# Designing a minibinder against dynein light chain Tctex-type 1

This site on dynein light chain Tctex-type 1 posed a mixed chemical problem. A binder had to cover the greasy face of a β-sheet, satisfy the backbone hydrogen-bonding groups of a strand beside a helix, and accommodate the charged side chains around them.

Target sequence: MCRCSKCPPTSMLLVPVGLILPWRRETSFIVDEVSLIIKEAIENTIGGSAYQQNRVNHWSTSVVEATLSQLAKLEKPFKYIVTCVIMQKNGAGMHKASACFWDNSTDGSCTVRWENKTMYCIVSAFGLGI

Starting binder: MTKEELEEEVKILIRKYAKLINKAFGSGGPPPYFNISLDDLSEEELERLLKIMYKEYEKMKEEFQ

A model of the two together, with the target as the first chain:
Amino acid sequence: MCRCSKCPPTSMLLVPVGLILPWRRETSFIVDEVSLIIKEAIENTIGGSAYQQNRVNHWSTSVVEATLSQLAKLEKPFKYIVTCVIMQKNGAGMHKASACFWDNSTDGSCTVRWENKTMYCIVSAFGLGI
Amino acid sequence: MTKEELEEEVKILIRKYAKLINKAFGSGGPPPYFNISLDDLSEEELERLLKIMYKEYEKMKEEFQ
């Protein structure tokens, strides 16, 4: 008895050789992968920085562009809308989880809350299936 | 709704979203940056965007209560 992690339809020995399953591509909005993409975009753009008011507009644009670039590499049929806001910390800590959902249709959204010692960064990605 | 009315509803929702974030995390941040002009979306795409943005907004309101 063996449980292989990559055994969806093609590993079922009951499926005849040569059958092509037209819906093997994952086309849904996967919250966990979008969340990871967003977190990495934030870390790569501002992770080592302290808050600087004169850099915030550039940083926000860079985070959004990095997020969109990585979402595009998923090669899923979505139009993505990404928002970013960066705010200076005023002493209160924040560790609440992101608000994310996926509709039973293809559309979905994901919000990531990120922080370091001096600032918060909140990024939302909205996906419209096409 | 017309496309122009849908675009205005999205802008209103963006302002609500910014207010929610500012209330939860502090004040004085710039408005959120959007990567796309609403003119690039069809009427149908705007209706779908409004739907998912309202769902996200309502979930964030619950998280902040």

The 65-residue binder had two helices joined by a long loop. A script chose the changes, and each variant was built on and compared with the best so far, the working design. All structures and binding effects here came from computation, and none from experiment.

## 1. I36->L

Binder loop residue I36 rested against target I81. As far as predicted binding went, I36->L was neutral, and it was not kept. Leucine reached the same residue, suggesting that either isomer could cover it, although the loop lost backbone hydrogen bonds to target V82 and C84.

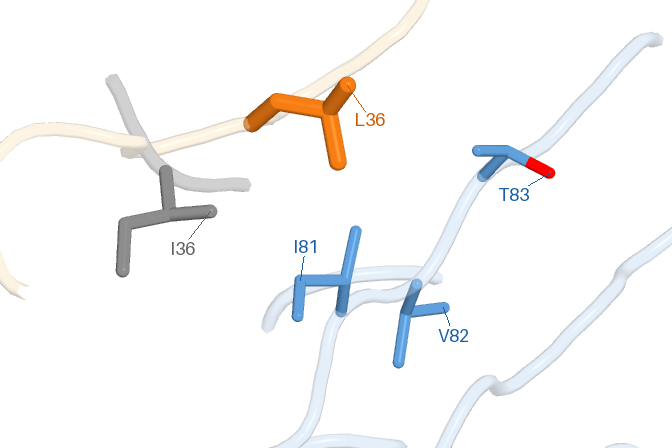
I36->L near target I81, V82 and T83, with the old side chain gray, the new one orange and target residues blue. Each close-up shows one of several predicted models, with close polar atoms joined by dashes; the text goes by what most predictions agree on, which may be fewer bonds.

## 2. P32->H

Binder P32, also in the loop, only grazed target C84. Once P32->H was made, the binder was predicted to grip more tightly, and this became the working design. The pose shifted. H32 lay against target V56 and N57, hydrogen-bonded to S60 and paired its backbone with I86, while binder F34 settled onto target S60 and T61. Histidine offered a polar ring and a backbone NH, both missing in proline, which probably helped anchor the loop.

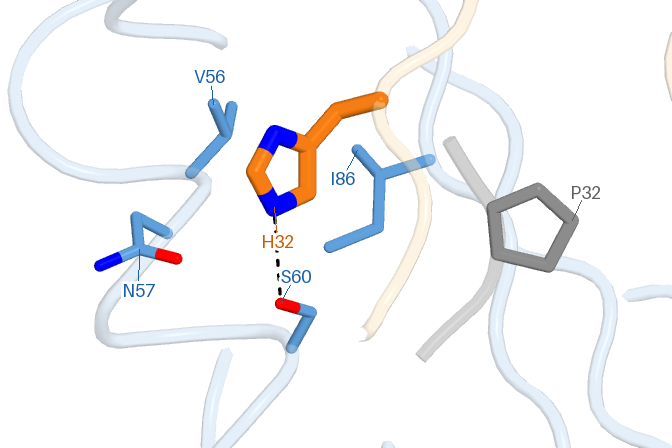
P32->H near target V56, N57, S60 and I86, with the old binder laid onto the new pose.

## 3. Y33->L

In the new pose, binder Y33 only brushed target C84 and V85. With Y33->L, predicted affinity was maintained, and the working design stood. Leucine made only glancing contact with target C84, so the ring had apparently contributed little.

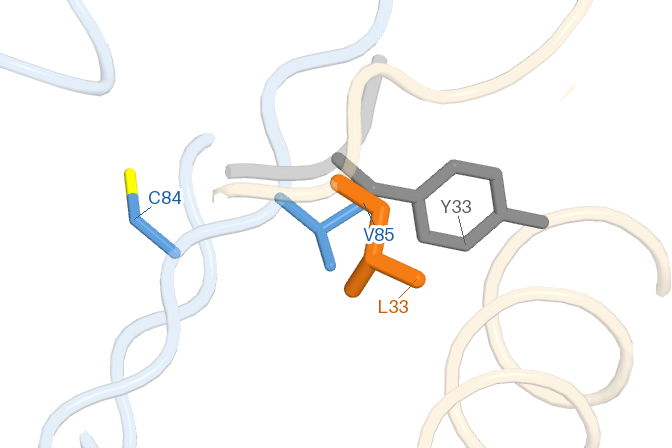
Y33->L near target C84 and V85.

## 4. P31->W

Binder loop residue P31 sat against target M87. For modelled binding, P31->W was detrimental and was dropped. Tryptophan merely skimmed target V85, and neighbouring binder H32 lost its hydrogen bonds to target S60 and I86. Proline's compact, rigid ring may have held that neighbour in place.

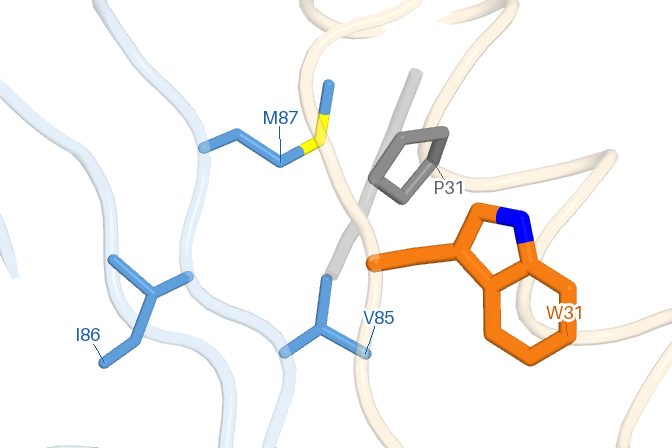
P31->W near target V85, I86 and M87.

## 5. I14->V, F25->R, F34->V, E56->D

In the binder's first helix, I14 touched target T83, and F25 touched target M94, R113 and Y120. Binder F34 covered target S60, T61, V64 and C84, while E56, in the second helix, hydrogen-bonded to target T111. With all four changes, the computed grip was looser, and the set was discarded. R25 lay on target M87 and Y120, but the three shortened side chains hardly reached the target. Lost reach was a plausible cause, though no change was isolated.

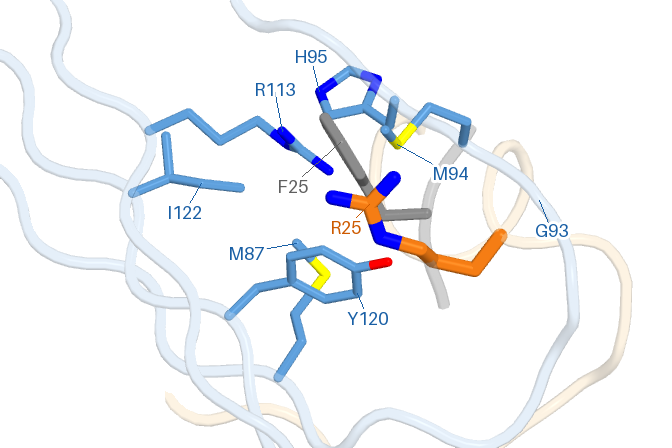
F25->R near target M87, M94, R113 and Y120.

## 6. S27->V

Binder loop residue S27 had only marginal contact with target N90. After S27->V, predicted affinity worsened, so serine stayed. Valine added little packing, binder P31 left target M87, and binder H32 lost its bonds to target S60 and I86. A β-branched residue may have bent the loop unfavorably.

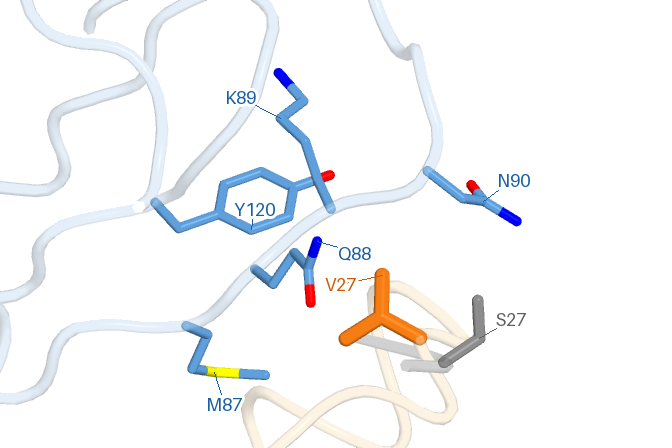
S27->V near target M87, Q88 and N90.

## 7. K59->R

Binder K59, in the second helix, had no consistent target partner. K59->R was neutral for predicted binding and was not adopted. Arginine preserved the charge and only brushed target A99, which probably explained the lack of effect.

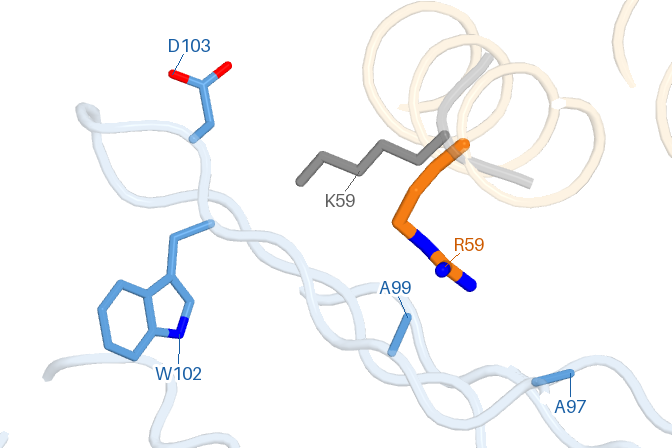
K59->R near target A97, A99, W102 and D103.

## 8. M60->E

Binder M60, next along that helix, also lacked a steady contact. Once M60->E was made, the binder was expected to grip far more tightly, and the change was carried forward. E60 leaned on target F101 and formed a salt bridge with target R113. Pairing a carboxylate with that positive charge was the likely source of the gain.

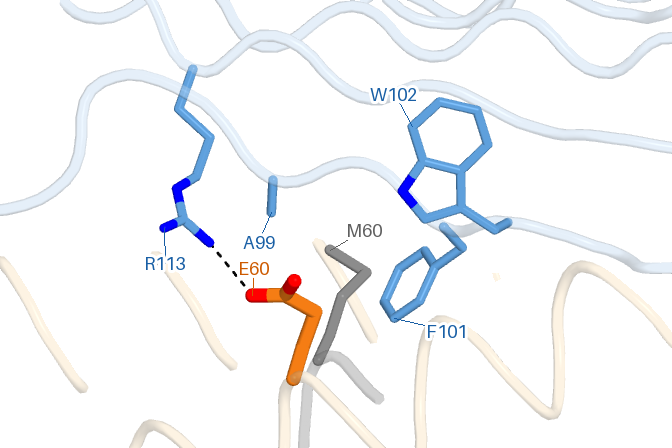
M60->E near target A99, F101, W102 and R113.

## 9. I21->W

Binder I21, in the first helix, touched target M87 and I122. With I21->W, computed affinity held steady, and isoleucine was retained. Tryptophan kept both contacts and reached target R113, but binder F25 came off target M94. The gains and losses may have cancelled.

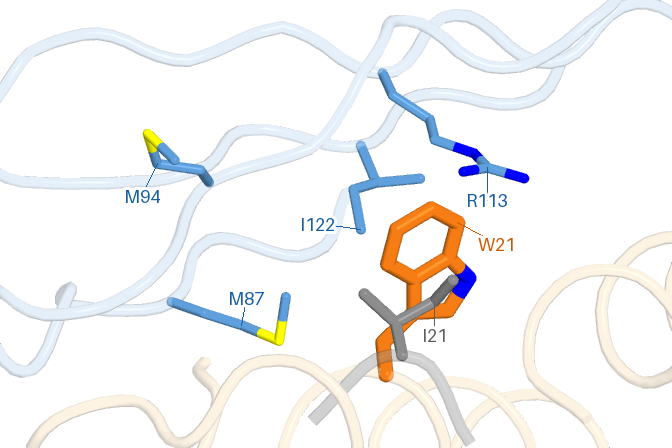
I21->W near target M87, M94, R113 and I122.

## 10. F34->H

Binder F34 covered target S60, T61, V64 and C84, pairing its backbone with C84. As far as predicted binding went, F34->H was detrimental, and it was set aside. Histidine preserved all those contacts, although binder Y17 left target T111. The contacts gave no clear explanation, but a polar ring with no new hydrogen bond may have been costly to bury.

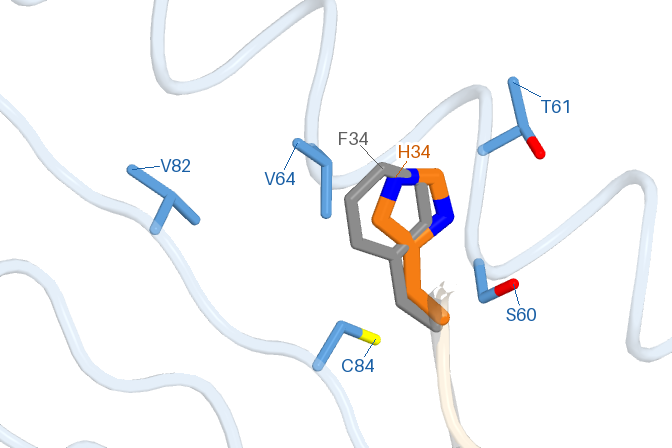
F34->H near target S60, T61, V64 and C84.

## 11. H32->Y

Binder H32 lay on target V56 and N57 and hydrogen-bonded to S60 and I86. H32->Y loosened the modelled grip, so histidine stayed. Tyrosine kept the packing and backbone pairing, but its side chain bonded to target N57 instead of S60. That suggested the bond to S60 mattered more than ring size.

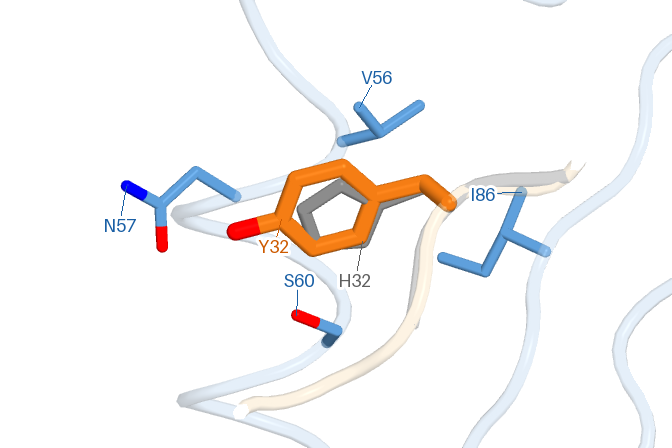
H32->Y near target V56, N57, S60 and I86.

## 12. E60->R

Binder E60 touched target F101 and was paired with target R113. After E60->R, predicted affinity worsened sharply, and the change was rejected. Arginine only skimmed target F101 and W102. Reversing the charge removed the salt bridge and probably added repulsion from target R113.

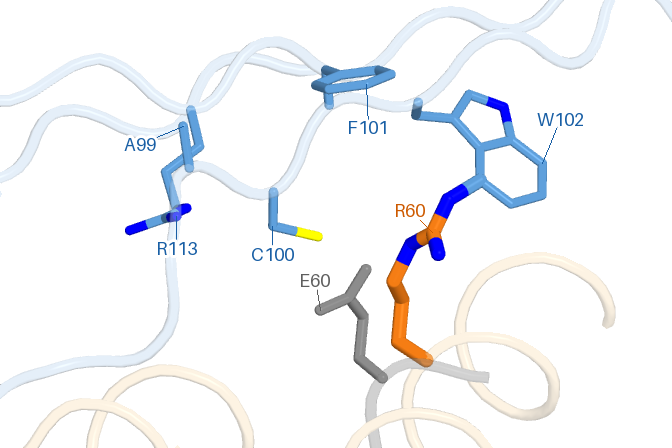
E60->R near target F101, W102 and R113.

## 13. N22->I, F34->V, L49->I, E56->L

Binder N22 touched target M87, and binder F34 spanned target S60, T61, V64 and C84. Binder L49 covered target I81, F126 and L128, while binder E56 touched target F101 and bonded to T111. The combination was strongly detrimental to predicted binding and was dropped. I22 kept its contact, but V34 lost target T61 and I49 lost target F126. L56 gained target F126 at the cost of the hydrogen bond. Any of these losses could have contributed.

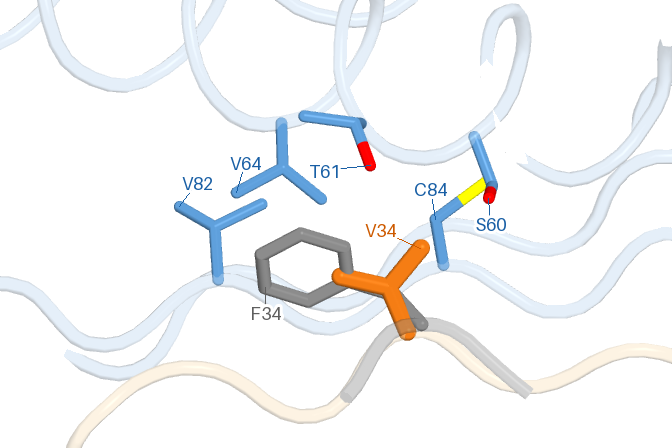
F34->V near target S60, T61, V64 and C84.

## 14. F25->L, H32->D, F34->Y, K59->R

Binder F25 touched target M94, binder K59 touched target F101, and binder H32 and F34 held the loop against the target's helix and strand. With these four changes, the expected grip was far looser, and none was kept. L25 covered target M94 and Y120, while R59 only grazed target W102. D32 barely reached the target, and Y34 moved to target V85, both losing their backbone pairing. A dislodged loop was the likely problem, though no single change could be blamed.

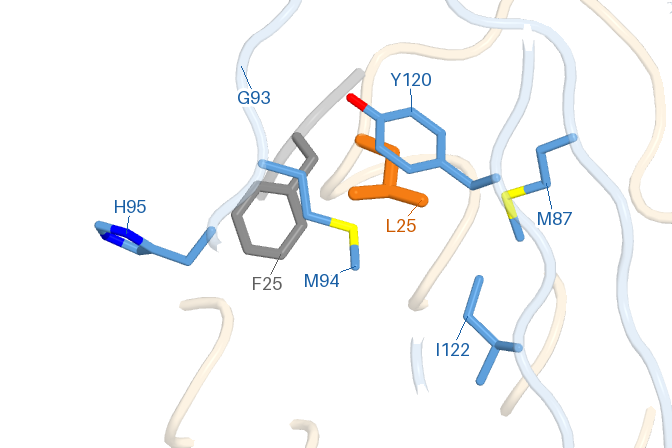
F25->L near target M87, M94, Y120 and I122.

## 15. H32->D

This variant changed only binder H32, the partner of target V56, N57, S60 and I86. With H32->D, predicted affinity fell steeply, and the working design stood. Aspartate kept the pairing with target I86 but bonded to the backbone of N57 instead of to S60. Binder G28 also lost its pairing with target Q88. Losing the S60 bond while placing a charge beside hydrophobic target V56 may explain the size of the drop.

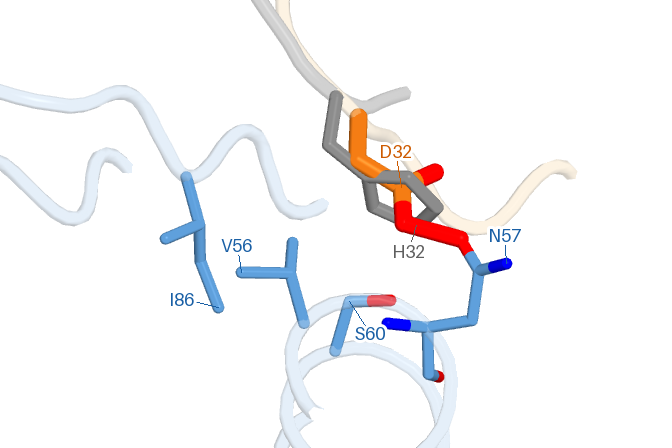
H32->D near target V56, N57, S60 and I86.

## 16. Y33->V, F34->H, I52->M, F64->L

Binder Y33 now rested on target V85, and binder F34 covered target S60, T61, V64 and C84. Binder I52 touched target D107 and F126, while binder F64 grazed target R113. For predicted binding the set was beneficial, and it became the working design.

M52 extended the packing to target G108 and L128, and H34 added a hydrogen bond to target S60, absent when F34->H was tried alone. V33 and L64 made little or no contact. The new packing or the new bond could have helped, but neither was isolated, and histidine's value at 34 appeared to depend on context.

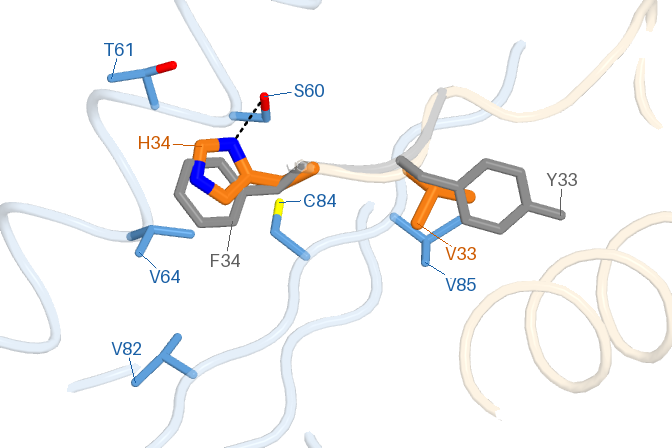
F34->H and Y33->V near target S60, T61, V64, C84 and V85.

## 17. L49->I

Binder L49 sat on target I81, F126 and L128. Once L49->I was made, the modelled grip was about as tight as before, and leucine stayed. Isoleucine covered the same patch, though binder L41 and M52 lost target L128. The patch seemed to accept either shape, so this change alone was unlikely to explain variant 13.

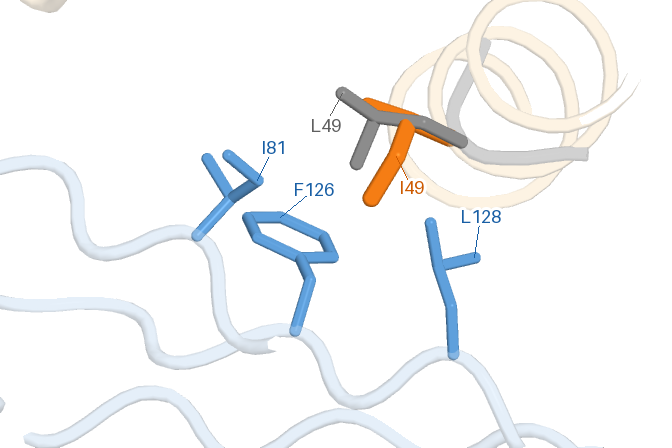
L49->I near target I81, F126 and L128.

## 18. G26->E, H32->K, H34->S, E60->Y

Binder G26 paired its backbone with target N90, both binder histidines bonded to target S60, and binder E60 bridged to target R113. With the four changes, predicted affinity worsened, and they were discarded. E26 lost the backbone bond, K32 bonded to target N57 instead of S60, and S34 no longer reached target T61 or V64. Y60 touched target R113 without a salt bridge. The penalty could have come from any of these.

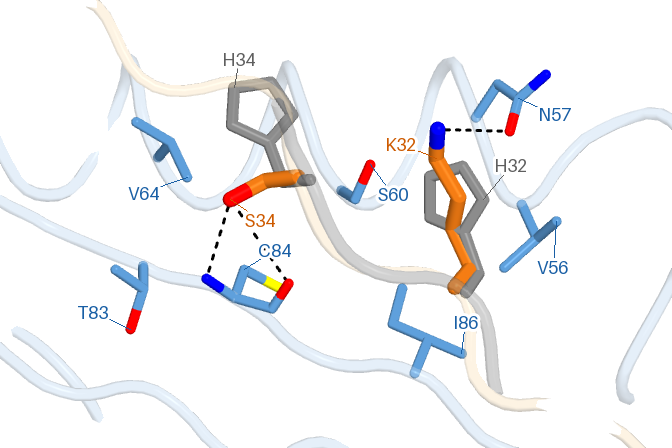
H32->K and H34->S near target N57, S60, V64 and C84.

## 19. E60->P

Binder E60 held the salt bridge to target R113. As far as computed binding went, E60->P was detrimental, so glutamate remained. Proline made no steady contact and may also have disturbed the helix. As with the other residues tried here, the missing negative charge was the simplest explanation.

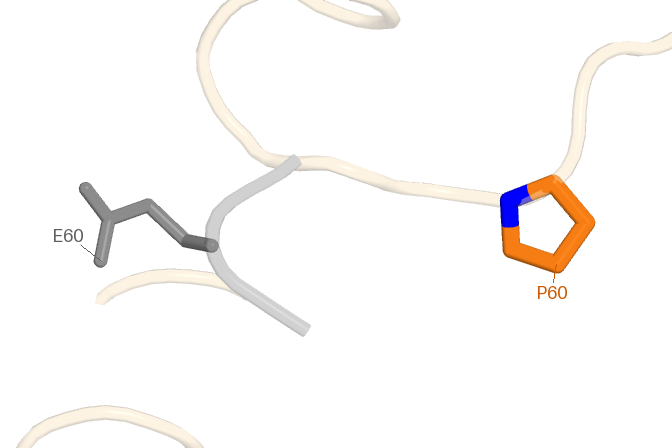
E60->P, with the old binder laid onto the new pose and no target residue close enough to draw.

## What the predictions favored

The best design was variant 16, carrying P32->H, Y33->V, F34->H, I52->M, M60->E and F64->L. It was predicted to bind far better than the start, with a confidently modelled interface.

Final binder: MTKEELEEEVKILIRKYAKLINKAFGSGGPPHVHNISLDDLSEEELERLLKMMYKEYEKEKEELQ

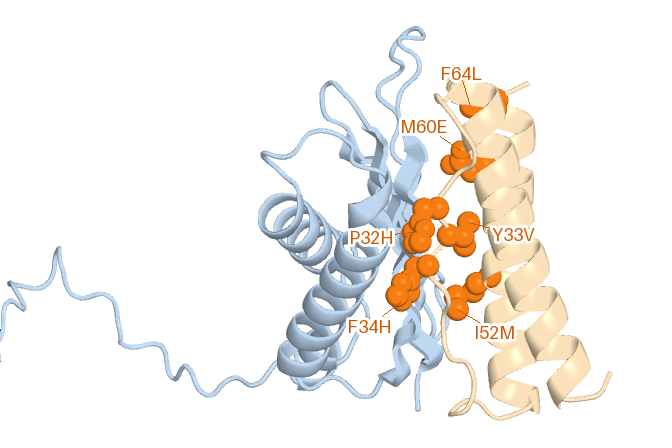
The final complex, with the target pale blue, the binder pale orange and side chains that differ from the start as orange spheres.

The predictions most clearly favored glutamate at binder position 60, facing target R113, and histidine at 32, bonding to target S60 while pairing its backbone with I86. Position 34 suited a ring spanning target S60, T61, V64 and C84, with histidine favored only in the combination where it also bonded to S60.

Hydrophobic side chains covered the sheet, with binder L41, L49, M52 and M53 over target I81, F126 and L128, and binder I21 and P31 on target M87. Binder E45, R48 and E56 supplied polar partners for target K79, D107 and T111, although these were never tested singly.

The models tolerated conservative swaps at binder positions 36, 49 and 59, but gained nothing from them. They argued against tryptophan at 31, valine at 27 and replacing either H32 or E60, above all with aspartate at 32 or arginine at 60.